Antibody variants against the iron-binding protein IscA

An arginine stood out at this site, projecting from a helix between a patch of small hydrophobic side chains and a polar loop, with an aspartate as its neighbour. The target was IscA from Nonomuraea, an iron-binding protein of Fe-S cluster assembly, and the binder was an antibody Fv.

Target sequence: MLTLTADAVAAIRDLTTQPETPPDTGLRIAASSTNGSGSSLELSVSGGPHPDDLILEPEGVRVYLEPAAASFLNDKTLDAEIEDDRPSFRIIPQT

Starting design: VH: QVQLQESGPGLVKPSETLSLTCTVSGFSVSSYDLHWVRQAPGKGLEWLGVITKKGNTYYNTPFTSRLTISVDTSKNQFSLKLSSVTAADTAVYYCARTYLKALDHWGQGTLVTVSS VL: EIVLTQSPDFQSVTPKEKVTITCRASQSIRFALHWYQQKPDQSPKLLIKHANILESGIPSRFSGSGSGTDFTLTINSLEAEDAATYYCQQVYSNLYTFGQGTKLEIK

Predicted complex (target, then binder):
């Protein structure tokens, strides 16, 4: 199951708690298509889950996983690094 | 190291303009939202306003007509001007920056006294 | 305008005891609340961000909880150095207002 670091939780809360955003706004993670290269993931802010998304609520934030992404992330940790007050997410192995 | 330091006159006459500068190091003023907060003697924290990294300003309601926050990127500084001051504006003034909307670094504060 | 009301205004506390401080928002602010500590003659220091995320370098005896309108700062085993004034701040709107503060003194 995907786990999140404290920095990732903080970054998601910052992105998703704007006054004009829907109450179900969360971070969505989906598999990106590539032409035979390694797998990649696309992260976006979503007002709600797409059909068949796995819904996680770690520390009260909403994370939506496309089924293909959920399978890939099962043994991963989502981390964030923040440079100049701008979050950059990364996927690291669980230890 | 991220550091912020307030500077300016410690004494301002009533009806004049209070002017303070915050000099920063360890980051660029153009990359963060930048805040002014004050604290009257024996009182709580009062948020004054912010200038965002995109250049938008938001001021606390009582100050909308008197407060100006601006940035000088060439000097890596930002400033506060508060016009038409009274004794009620006597306070310690802090500059601060945000990290994910939290004020993670503060200046040491500078006391400004409004008196004849 | 979002108003934050802290309770209590003042509390005299004994070392090693558990202390709780509350902050109530006049409307839902989800998790957009931070906690600060200010010791006498010092600048405020960030303790807790986004309701319950401990800032780096802050002792684990500090914790935050709550969402929506009701928030709590907890000190699980008070140390003498924790004598300070504590402020909550909402960051849900562009008018980043503070609560009125809670002063803790050591008995």
């Amino acid at each position: 199951m995907l786990t999140l670091t404290a920095d990732a939780v903080a970054a998601i809360r910052d992105l998703t708690t704007q006054p004009e955003t829907p109450p179900d706004t969360g971070l969505r993670i989906a598999a990106s298509s590539t032409n035979g290269s390694g797998s990649s993931l696309e992260l976006s802010v979503s007002g709600g889950p797409h059909p068949d998304d796995l819904i996680l609520e770690p520390e009260g934030v909403r994370v939506y996983l496309e089924p293909a992404a959920a399978s890939f992330l099962n043994d991963k940790t989502l981390d964030a690094e923040i440079e100049d007050d701008r979050p950059s997410f990364r996927i690291i192995p669980q230890t | 190291q991220v550091q912020l330091q307030e500077s300016g006159p410690g004494l301002v006459k009533p009806s004049e303009t209070l002017s303070l500068t915050c000099t920063v190091s360890g980051f660029s003023v153009s990359s963060y939202d930048l805040h002014w907060v004050r604290q009257a003697p024996g009182k709580g924290l009062e948020w004054l306003g912010v200038i965002t990294k995109k250049g938008n300003t938001y001021y606390n309601t009582p100050f909308t007509s008197r407060l100006t926050i601006s940035v000088d990127t060439s000097k890596n500084q930002f400033s506060l001007k508060l016009s038409s001051v009274t004794a009620a504006d006597t306070a310690v003034y802090y500059c601060a920056r945000t990290y994910l909307k939290a004020l993670d670094h503060w200046g040491q504060g500078t006391l400004v006294t409004v008196s004849s | 305008e979002i108003v934050l009301t802290q309770s209590p205004d003042f509390q005299s506390v004994t070392p090693k005891e558990k202390v709780t401080i509350t902050c109530r928002a006049s409307q839902s602010i989800r998790f957009a609340l931070h906690w600060y500590q200010q010791k006498p003659d010092q600048s405020p220091k960030l303790l807790i961000k986004h309701a319950n995320i401990l800032e780096s370098g802050i002792p684990s005896r500090f914790s935050g909880s709550g969402s929506g309108t009701d928030f709590t700062l907890t000190i699980n085993s008070l140390e003498a150095e924790d004598a300070a004034t504590y402020y909550c701040q909402q960051v849900y709107s562009n008018l980043y207002t503070f609560g009125q503060g809670t002063k803790l003194e050591i008995k």

Numbering ran sequentially along each chain, with no antibody scheme applied. In the starting model, the light chain surrounded that arginine, the target's Arg13, and reached along the loop from Thr16 to Pro23. The heavy chain spanned the target's Ala10 and Asp14 on the helix, Ile82 on a strand, and the acidic loop pair Asp84 and Asp85. All structures and outcomes were computed rather than measured, by predicting each complex and comparing how the interfaces scored.

1. The first variant changed light-chain phenylalanine 31 to asparagine, replacing a CDR-L1 ring that lay against the target's Arg13 and Gly60. It scored far below the starting design, which remained the incumbent. No reliable binding position emerged. An aromatic ring can cover both an arginine and the exposed backbone of a glycine, and a small amide was probably a poor substitute.

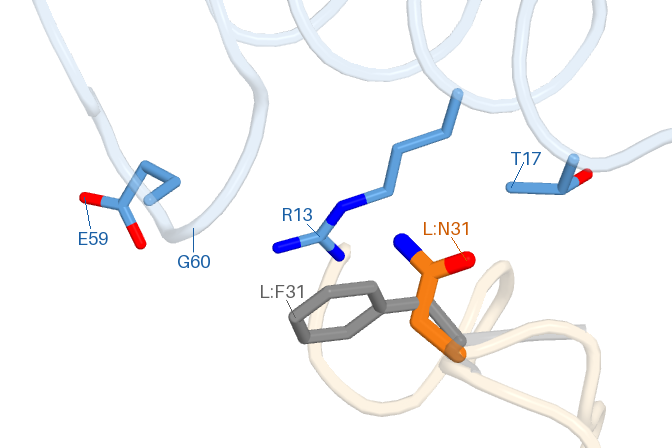
Light-chain phenylalanine 31 to asparagine is overlaid on the earlier pose, with the old side chain gray, the new one orange, and the target's Arg13, Thr17, Glu59 and Gly60 blue. Throughout, dashed lines are the polar contacts of just the one model drawn; a bond that most other predictions lack is treated as absent in the text.

2. Heavy-chain serine 31 to asparagine came with light-chain arginine 30 to isoleucine and isoleucine 53 to glutamine. On the target, the serine had touched Asp84, the arginine had hydrogen-bonded to Thr21 and the Thr16 backbone while resting on Pro23, and the isoleucine had covered Val9 and Ala10. Predicted binding was far weaker, and the complex could not be placed with confidence. Lost hydrogen bonds and lost hydrophobic cover were both plausible causes, but they could not be separated.

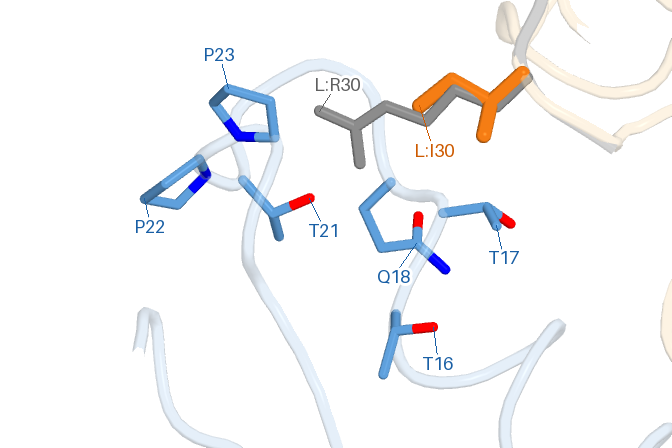
Light-chain arginine 30 to isoleucine is overlaid on the earlier pose beside the target's Thr16, Thr21 and Pro23.

3. This variant combined heavy-chain leucine 100 to arginine with light-chain arginine 30 to asparagine and phenylalanine 31 to aspartate. The CDR-H3 leucine had nestled among the target's Ala10, Asp14 and Ile82, its backbone bonded to Asp85, while the light-chain pair made the contacts already described. The result fell far below the incumbent, with no trustworthy pose. Putting charges in place of two hydrophobic side chains may have been costly, though no single mutation could be blamed.

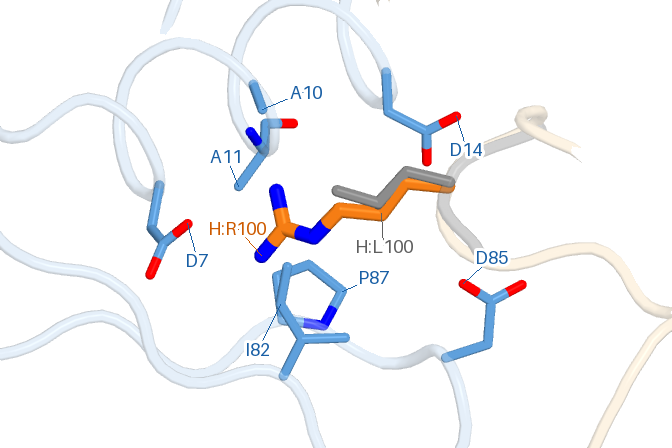
Heavy-chain leucine 100 to arginine is overlaid on the earlier pose among the target's Ala10, Asp14, Ile82 and Asp85.

4. Heavy-chain threonine 98 to arginine altered a CDR-H3 residue that only grazed the target's Asp85. The variant was predicted to bind far more weakly, and its docking was uncertain. Although the charge complemented the aspartate, the base of the loop may have had no room for so long a side chain.

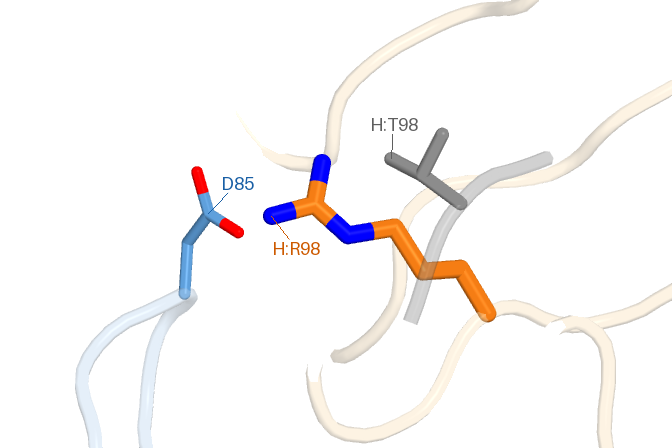
Heavy-chain threonine 98 to arginine is shown near the target's Asp85.

5. In CDR-H1, heavy-chain serine 31 to lysine replaced a residue resting against the target's Asp84. This variant scored above the incumbent and took its place. The lysine still lay against Asp84, while heavy-chain Lys53 lost its salt bridge to the target's Asp85. The contacts alone did not explain the gain, but extra positive charge beside an acidic loop probably helped.

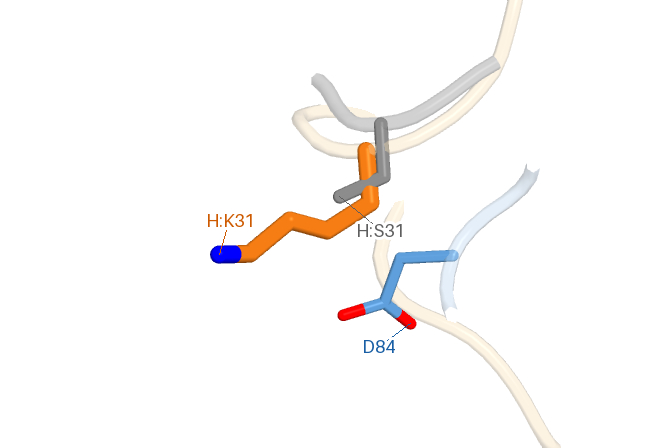
Heavy-chain serine 31 to lysine is shown beside the target's Asp84.

6. Next came heavy-chain lysine 101 to histidine, at a CDR-H3 position that now formed a salt bridge with the target's Asp14. Predicted binding was essentially unchanged, so the lysine stayed. The histidine leaned on Asp14 and hydrogen-bonded to it, which suggested that a polar partner could serve about as well as a charged one.

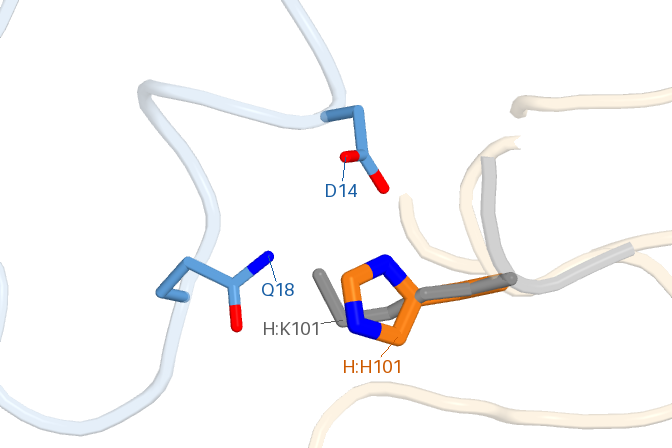
Heavy-chain lysine 101 to histidine is shown with the target's Asp14 and Gln18.

7. Heavy-chain tyrosine 99 to valine was combined with light-chain phenylalanine 31 to leucine and isoleucine 53 to threonine. The tyrosine had contacted the target's Ile82, the phenylalanine Arg13 and Gly60, and the isoleucine Val9 and Ala10. Together the mutations scored far below the incumbent and left the pose unresolved. Each made a side chain smaller, so the cumulative loss of packing was a reasonable explanation.

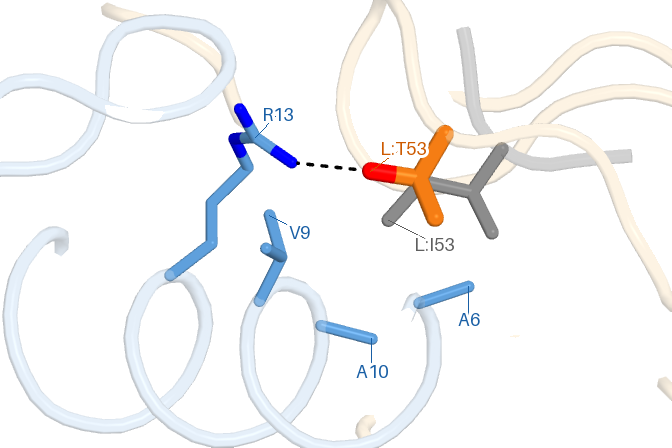
Light-chain isoleucine 53 to threonine is shown with the target's Ala6, Val9, Ala10 and Arg13.

8. Heavy-chain leucine 100 to tyrosine changed only the side chain seated among the target's Ala10, Asp14 and Ile82. The antibody was predicted to bind far more weakly, and no dependable arrangement of the complex was found. The space between helix and strand probably could not accept a long, rigid ring.

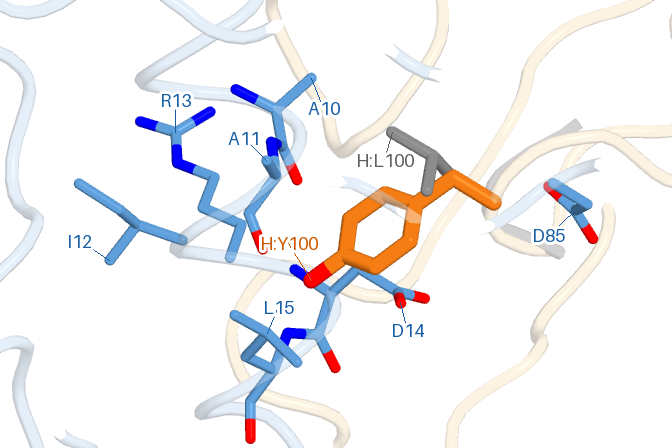
Heavy-chain leucine 100 to tyrosine is overlaid on the earlier pose near the target's Ala10, Ala11, Asp14 and Asp85.

9. Light-chain alanine 32 to isoleucine enlarged a CDR-L1 residue in marginal contact with the target's Thr17. It scored below the incumbent. The isoleucine brushed the target's Arg13, Thr17, Gln18 and Pro19 without settling against any of them. Meanwhile, light-chain Tyr92 came away from Thr17, and heavy-chain Thr98 lost a hydrogen bond it had been making to the target's Asp85. The added bulk seemed to disturb better contacts than it supplied.

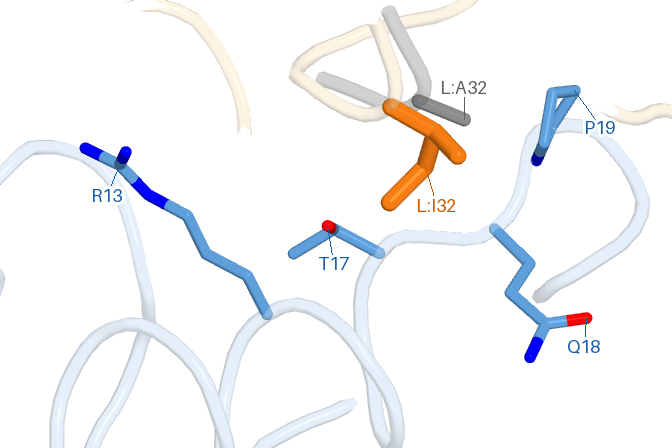
Light-chain alanine 32 to isoleucine is shown with the target's Arg13, Thr17, Gln18 and Pro19.

10. In CDR-L3, light-chain serine 93 to glycine removed a side chain with no consistent target contact. Predicted binding tightened, and the mutation was carried forward. The glycine backbone hydrogen-bonded to the target's Gln18, and heavy-chain Lys101 gained a bond to the backbone of the target's Asp14. Glycine's conformational freedom may have let the loop sit more comfortably.

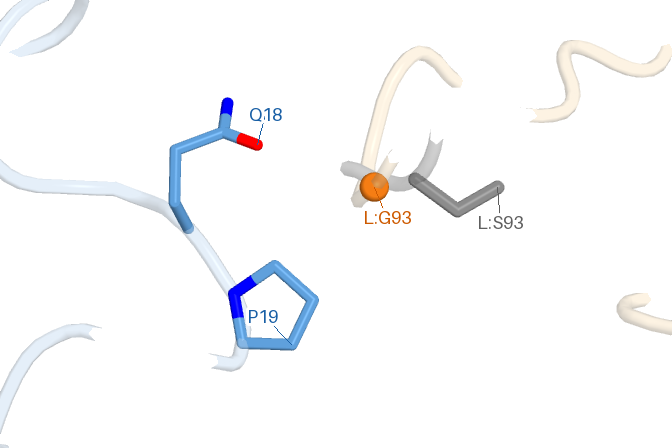
Light-chain serine 93 to glycine is shown beside the target's Gln18 and Pro19.

11. Light-chain valine 91 to serine changed a residue in the same loop that just reached the target's Gln18. Scoring above the incumbent, this variant replaced it. The serine had no persistent target contact, but light-chain Asn52 gained a hydrogen bond to the target's Glu59, while heavy-chain Lys53 and Thr98 lost theirs to Asp85. This mixed exchange gave no clear explanation, and the effect may have been indirect.

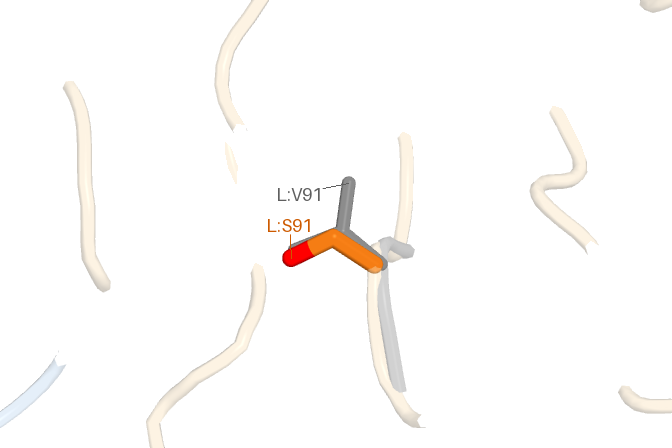
Light-chain valine 91 to serine is shown with no target residue close enough to draw.

12. Heavy-chain tyrosine 32 to phenylalanine accompanied light-chain tyrosine 92 to phenylalanine and glycine 93 to serine. On the target, the heavy-chain tyrosine had lain against Asp84 and Asp85, the light-chain tyrosine had spanned Thr17, Gln18 and Pro19, and the glycine had skimmed Pro19. The variant was predicted to bind more weakly. Heavy-chain Phe32 preserved its packing, but light-chain Phe92 kept only Thr17, and light-chain Ser93 made no lasting contact. That pointed toward CDR-L3, where glycine had already outscored serine, although the mutations were not separated here.

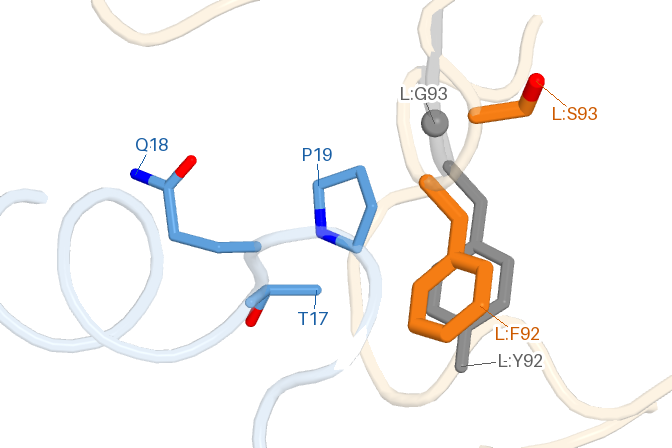
Light-chain tyrosine 92 to phenylalanine and glycine 93 to serine are shown with the target's Thr17, Gln18 and Pro19.

13. Heavy-chain leucine 100 to glutamine put an amide where the leucine met the target's Ala10, Asp14 and Ile82. The score dropped below the incumbent's. Glutamine retained Asp14, Ile82 and the backbone bond to Asp85 but gave up Ala10, and light-chain Asn52 lost its bond to the target's Glu59. Being near leucine in size, it apparently fitted where tyrosine had not, yet was less suited to the hydrophobic surroundings.

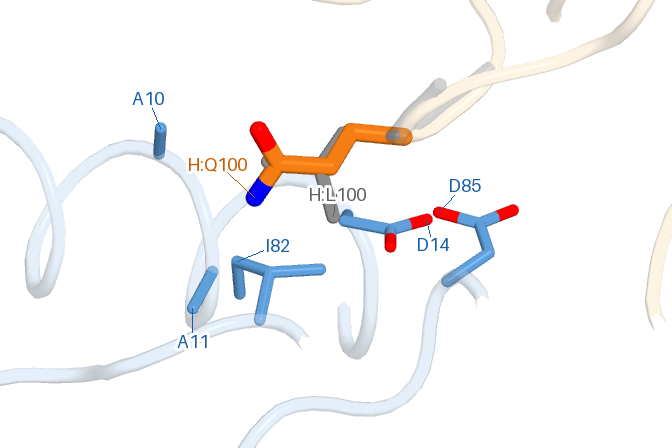
Heavy-chain leucine 100 to glutamine is shown among the target's Ala10, Ala11, Asp14, Ile82 and Asp85.

14. Heavy-chain tyrosine 99 to threonine and lysine 101 to arginine came with light-chain asparagine 52 to serine. The tyrosine had rested on the target's Ile82, the lysine had engaged the side chain and backbone of Asp14 and touched Gln18, and the asparagine had bonded to Arg13 and Glu59. This combination was predicted to bind more tightly and became the incumbent. Heavy-chain Arg101 kept the lysine's contacts and added a hydrogen bond to the target's Thr17 backbone. Heavy-chain Thr99 only grazed Ile82 and Asp85, and light-chain Ser52 held Arg13 alone. Elsewhere, heavy-chain Leu100 shifted from the target's Ala10 to Ala11, and heavy-chain Lys53 regained its salt bridge to Asp85, although heavy-chain Asp33 now brought a like charge near that aspartate. The new polar contacts may have outweighed the losses, but the credit belonged to the set.

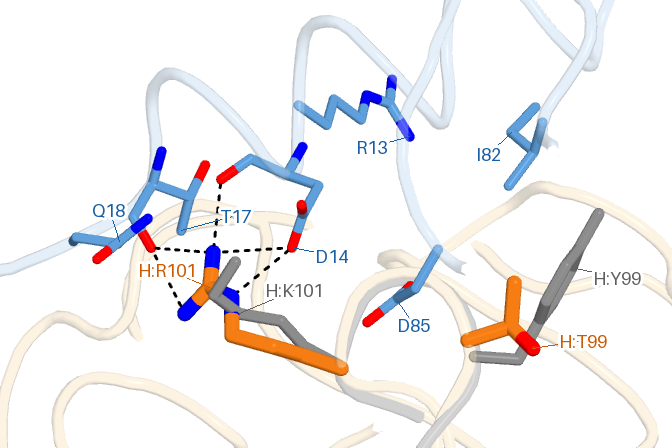
Heavy-chain lysine 101 to arginine and tyrosine 99 to threonine are shown with the target's Asp14, Thr17, Gln18, Ile82 and Asp85.

15. Light-chain isoleucine 29 to tryptophan altered a CDR-L1 residue that scarcely met the target's Thr17. It scored far below the incumbent. The tryptophan found no stable partner on the target. Light-chain Arg30 gained packing on the target's Pro23, but light-chain Phe31 lost Arg13, heavy-chain Leu100 lost Ala11, and heavy-chain Arg101 lost Gln18. The large ring probably distorted its loop and shifted the wider interface.

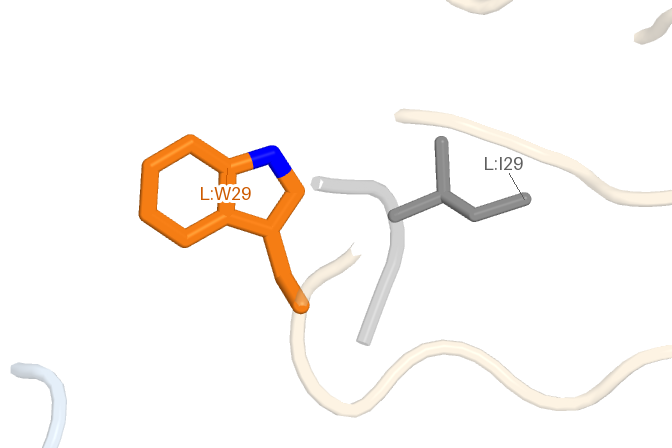
Light-chain isoleucine 29 to tryptophan is shown with no target residue near enough to include.

16. Three light-chain mutations came together: histidine 50 to asparagine, isoleucine 53 to phenylalanine and tyrosine 92 to valine. The histidine had lain across the target's Ala10, Arg13 and Asp14, with its backbone bonded to Arg13. The isoleucine had covered Ala6, Val9 and Ala10, and the tyrosine Thr17 through Pro19. Binding was predicted to be far weaker, and the model offered no convincing pose. Reshaping so much packing at once probably spoiled the fit, though each mutation's share was unknown.

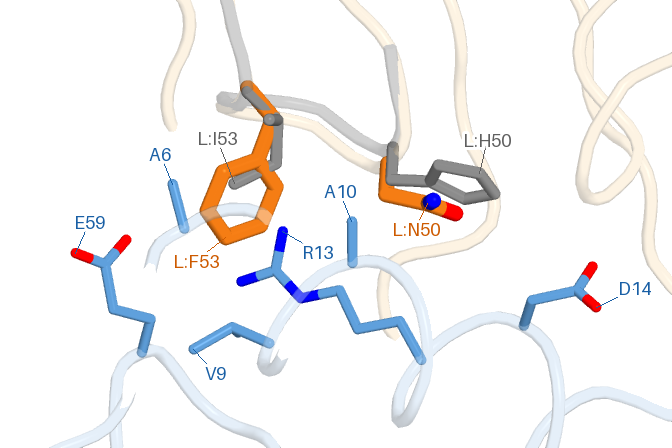
Light-chain isoleucine 53 to phenylalanine and histidine 50 to asparagine are shown with the target's Ala6, Val9, Ala10, Arg13 and Asp14.

17. Heavy-chain arginine 101 to serine shortened the residue that formed a salt bridge with the target's Asp14, bonded to the Asp14 and Thr17 backbones, and touched Gln18. The variant scored about level with the incumbent, which was retained. Serine still hydrogen-bonded to Asp14. In addition, heavy-chain Leu100 regained the target's Ala10, light-chain Arg30 bonded to the Thr21 backbone, and the backbone of light-chain Ser91 bonded to Gln18. These adjustments may have compensated, and again a charge at this position appeared dispensable.

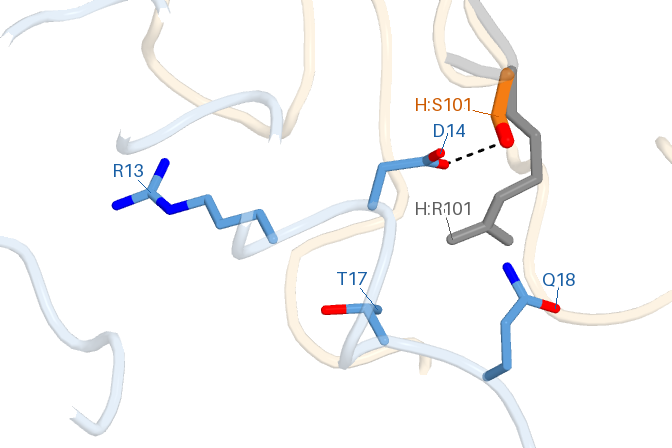
Heavy-chain arginine 101 to serine is shown with the target's Arg13, Asp14, Thr17 and Gln18.

The best design overall was variant 14, which scored far above the start and had a confidently predicted interface. It carried heavy-chain Lys31, Thr99 and Arg101 with light-chain Ser52, Ser91 and Gly93, and in its model heavy-chain Lys31 formed a salt bridge with the target's Asp84.

Final design: VH: QVQLQESGPGLVKPSETLSLTCTVSGFSVSKYDLHWVRQAPGKGLEWLGVITKKGNTYYNTPFTSRLTISVDTSKNQFSLKLSSVTAADTAVYYCARTTLRALDHWGQGTLVTVSS VL: EIVLTQSPDFQSVTPKEKVTITCRASQSIRFALHWYQQKPDQSPKLLIKHASILESGIPSRFSGSGSGTDFTLTINSLEAEDAATYYCQQSYGNLYTFGQGTKLEIK

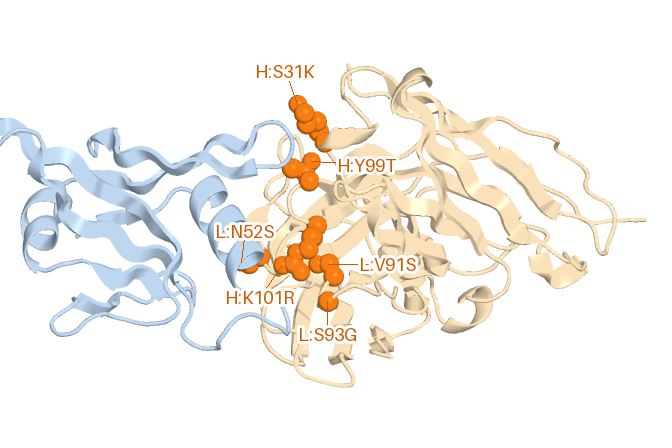
The whole final complex is shown with the target pale blue, the binder pale orange, and side chains that differ from the start as orange spheres.

Taken together, the predictions favored closely fitted packing along the target's helix. Heavy-chain position 100 wanted a medium-sized aliphatic side chain between that helix and the target's Ile82, and light-chain position 31 did best with an aromatic ring against Arg13. Light-chain His50 and Ile53 completed the helix cover, while light-chain Arg30 and Tyr92 held the following loop, although these four were changed only in combinations.

Around that core, the predictions favored lysines at heavy-chain positions 31 and 53 facing the target's Asp84 and Asp85, though only the first was varied, with the ring of heavy-chain Tyr32 alongside. Heavy-chain position 101 seemed to need only a hydrogen-bonding partner for the target's Asp14, and small residues suited light-chain positions 91 and 93. The changes to avoid were a bulky or polar replacement for heavy-chain Leu100, a small polar one for light-chain Phe31, and extra bulk at heavy-chain position 98 or light-chain positions 29 and 32, where slight contact with the target apparently did not mean room to grow.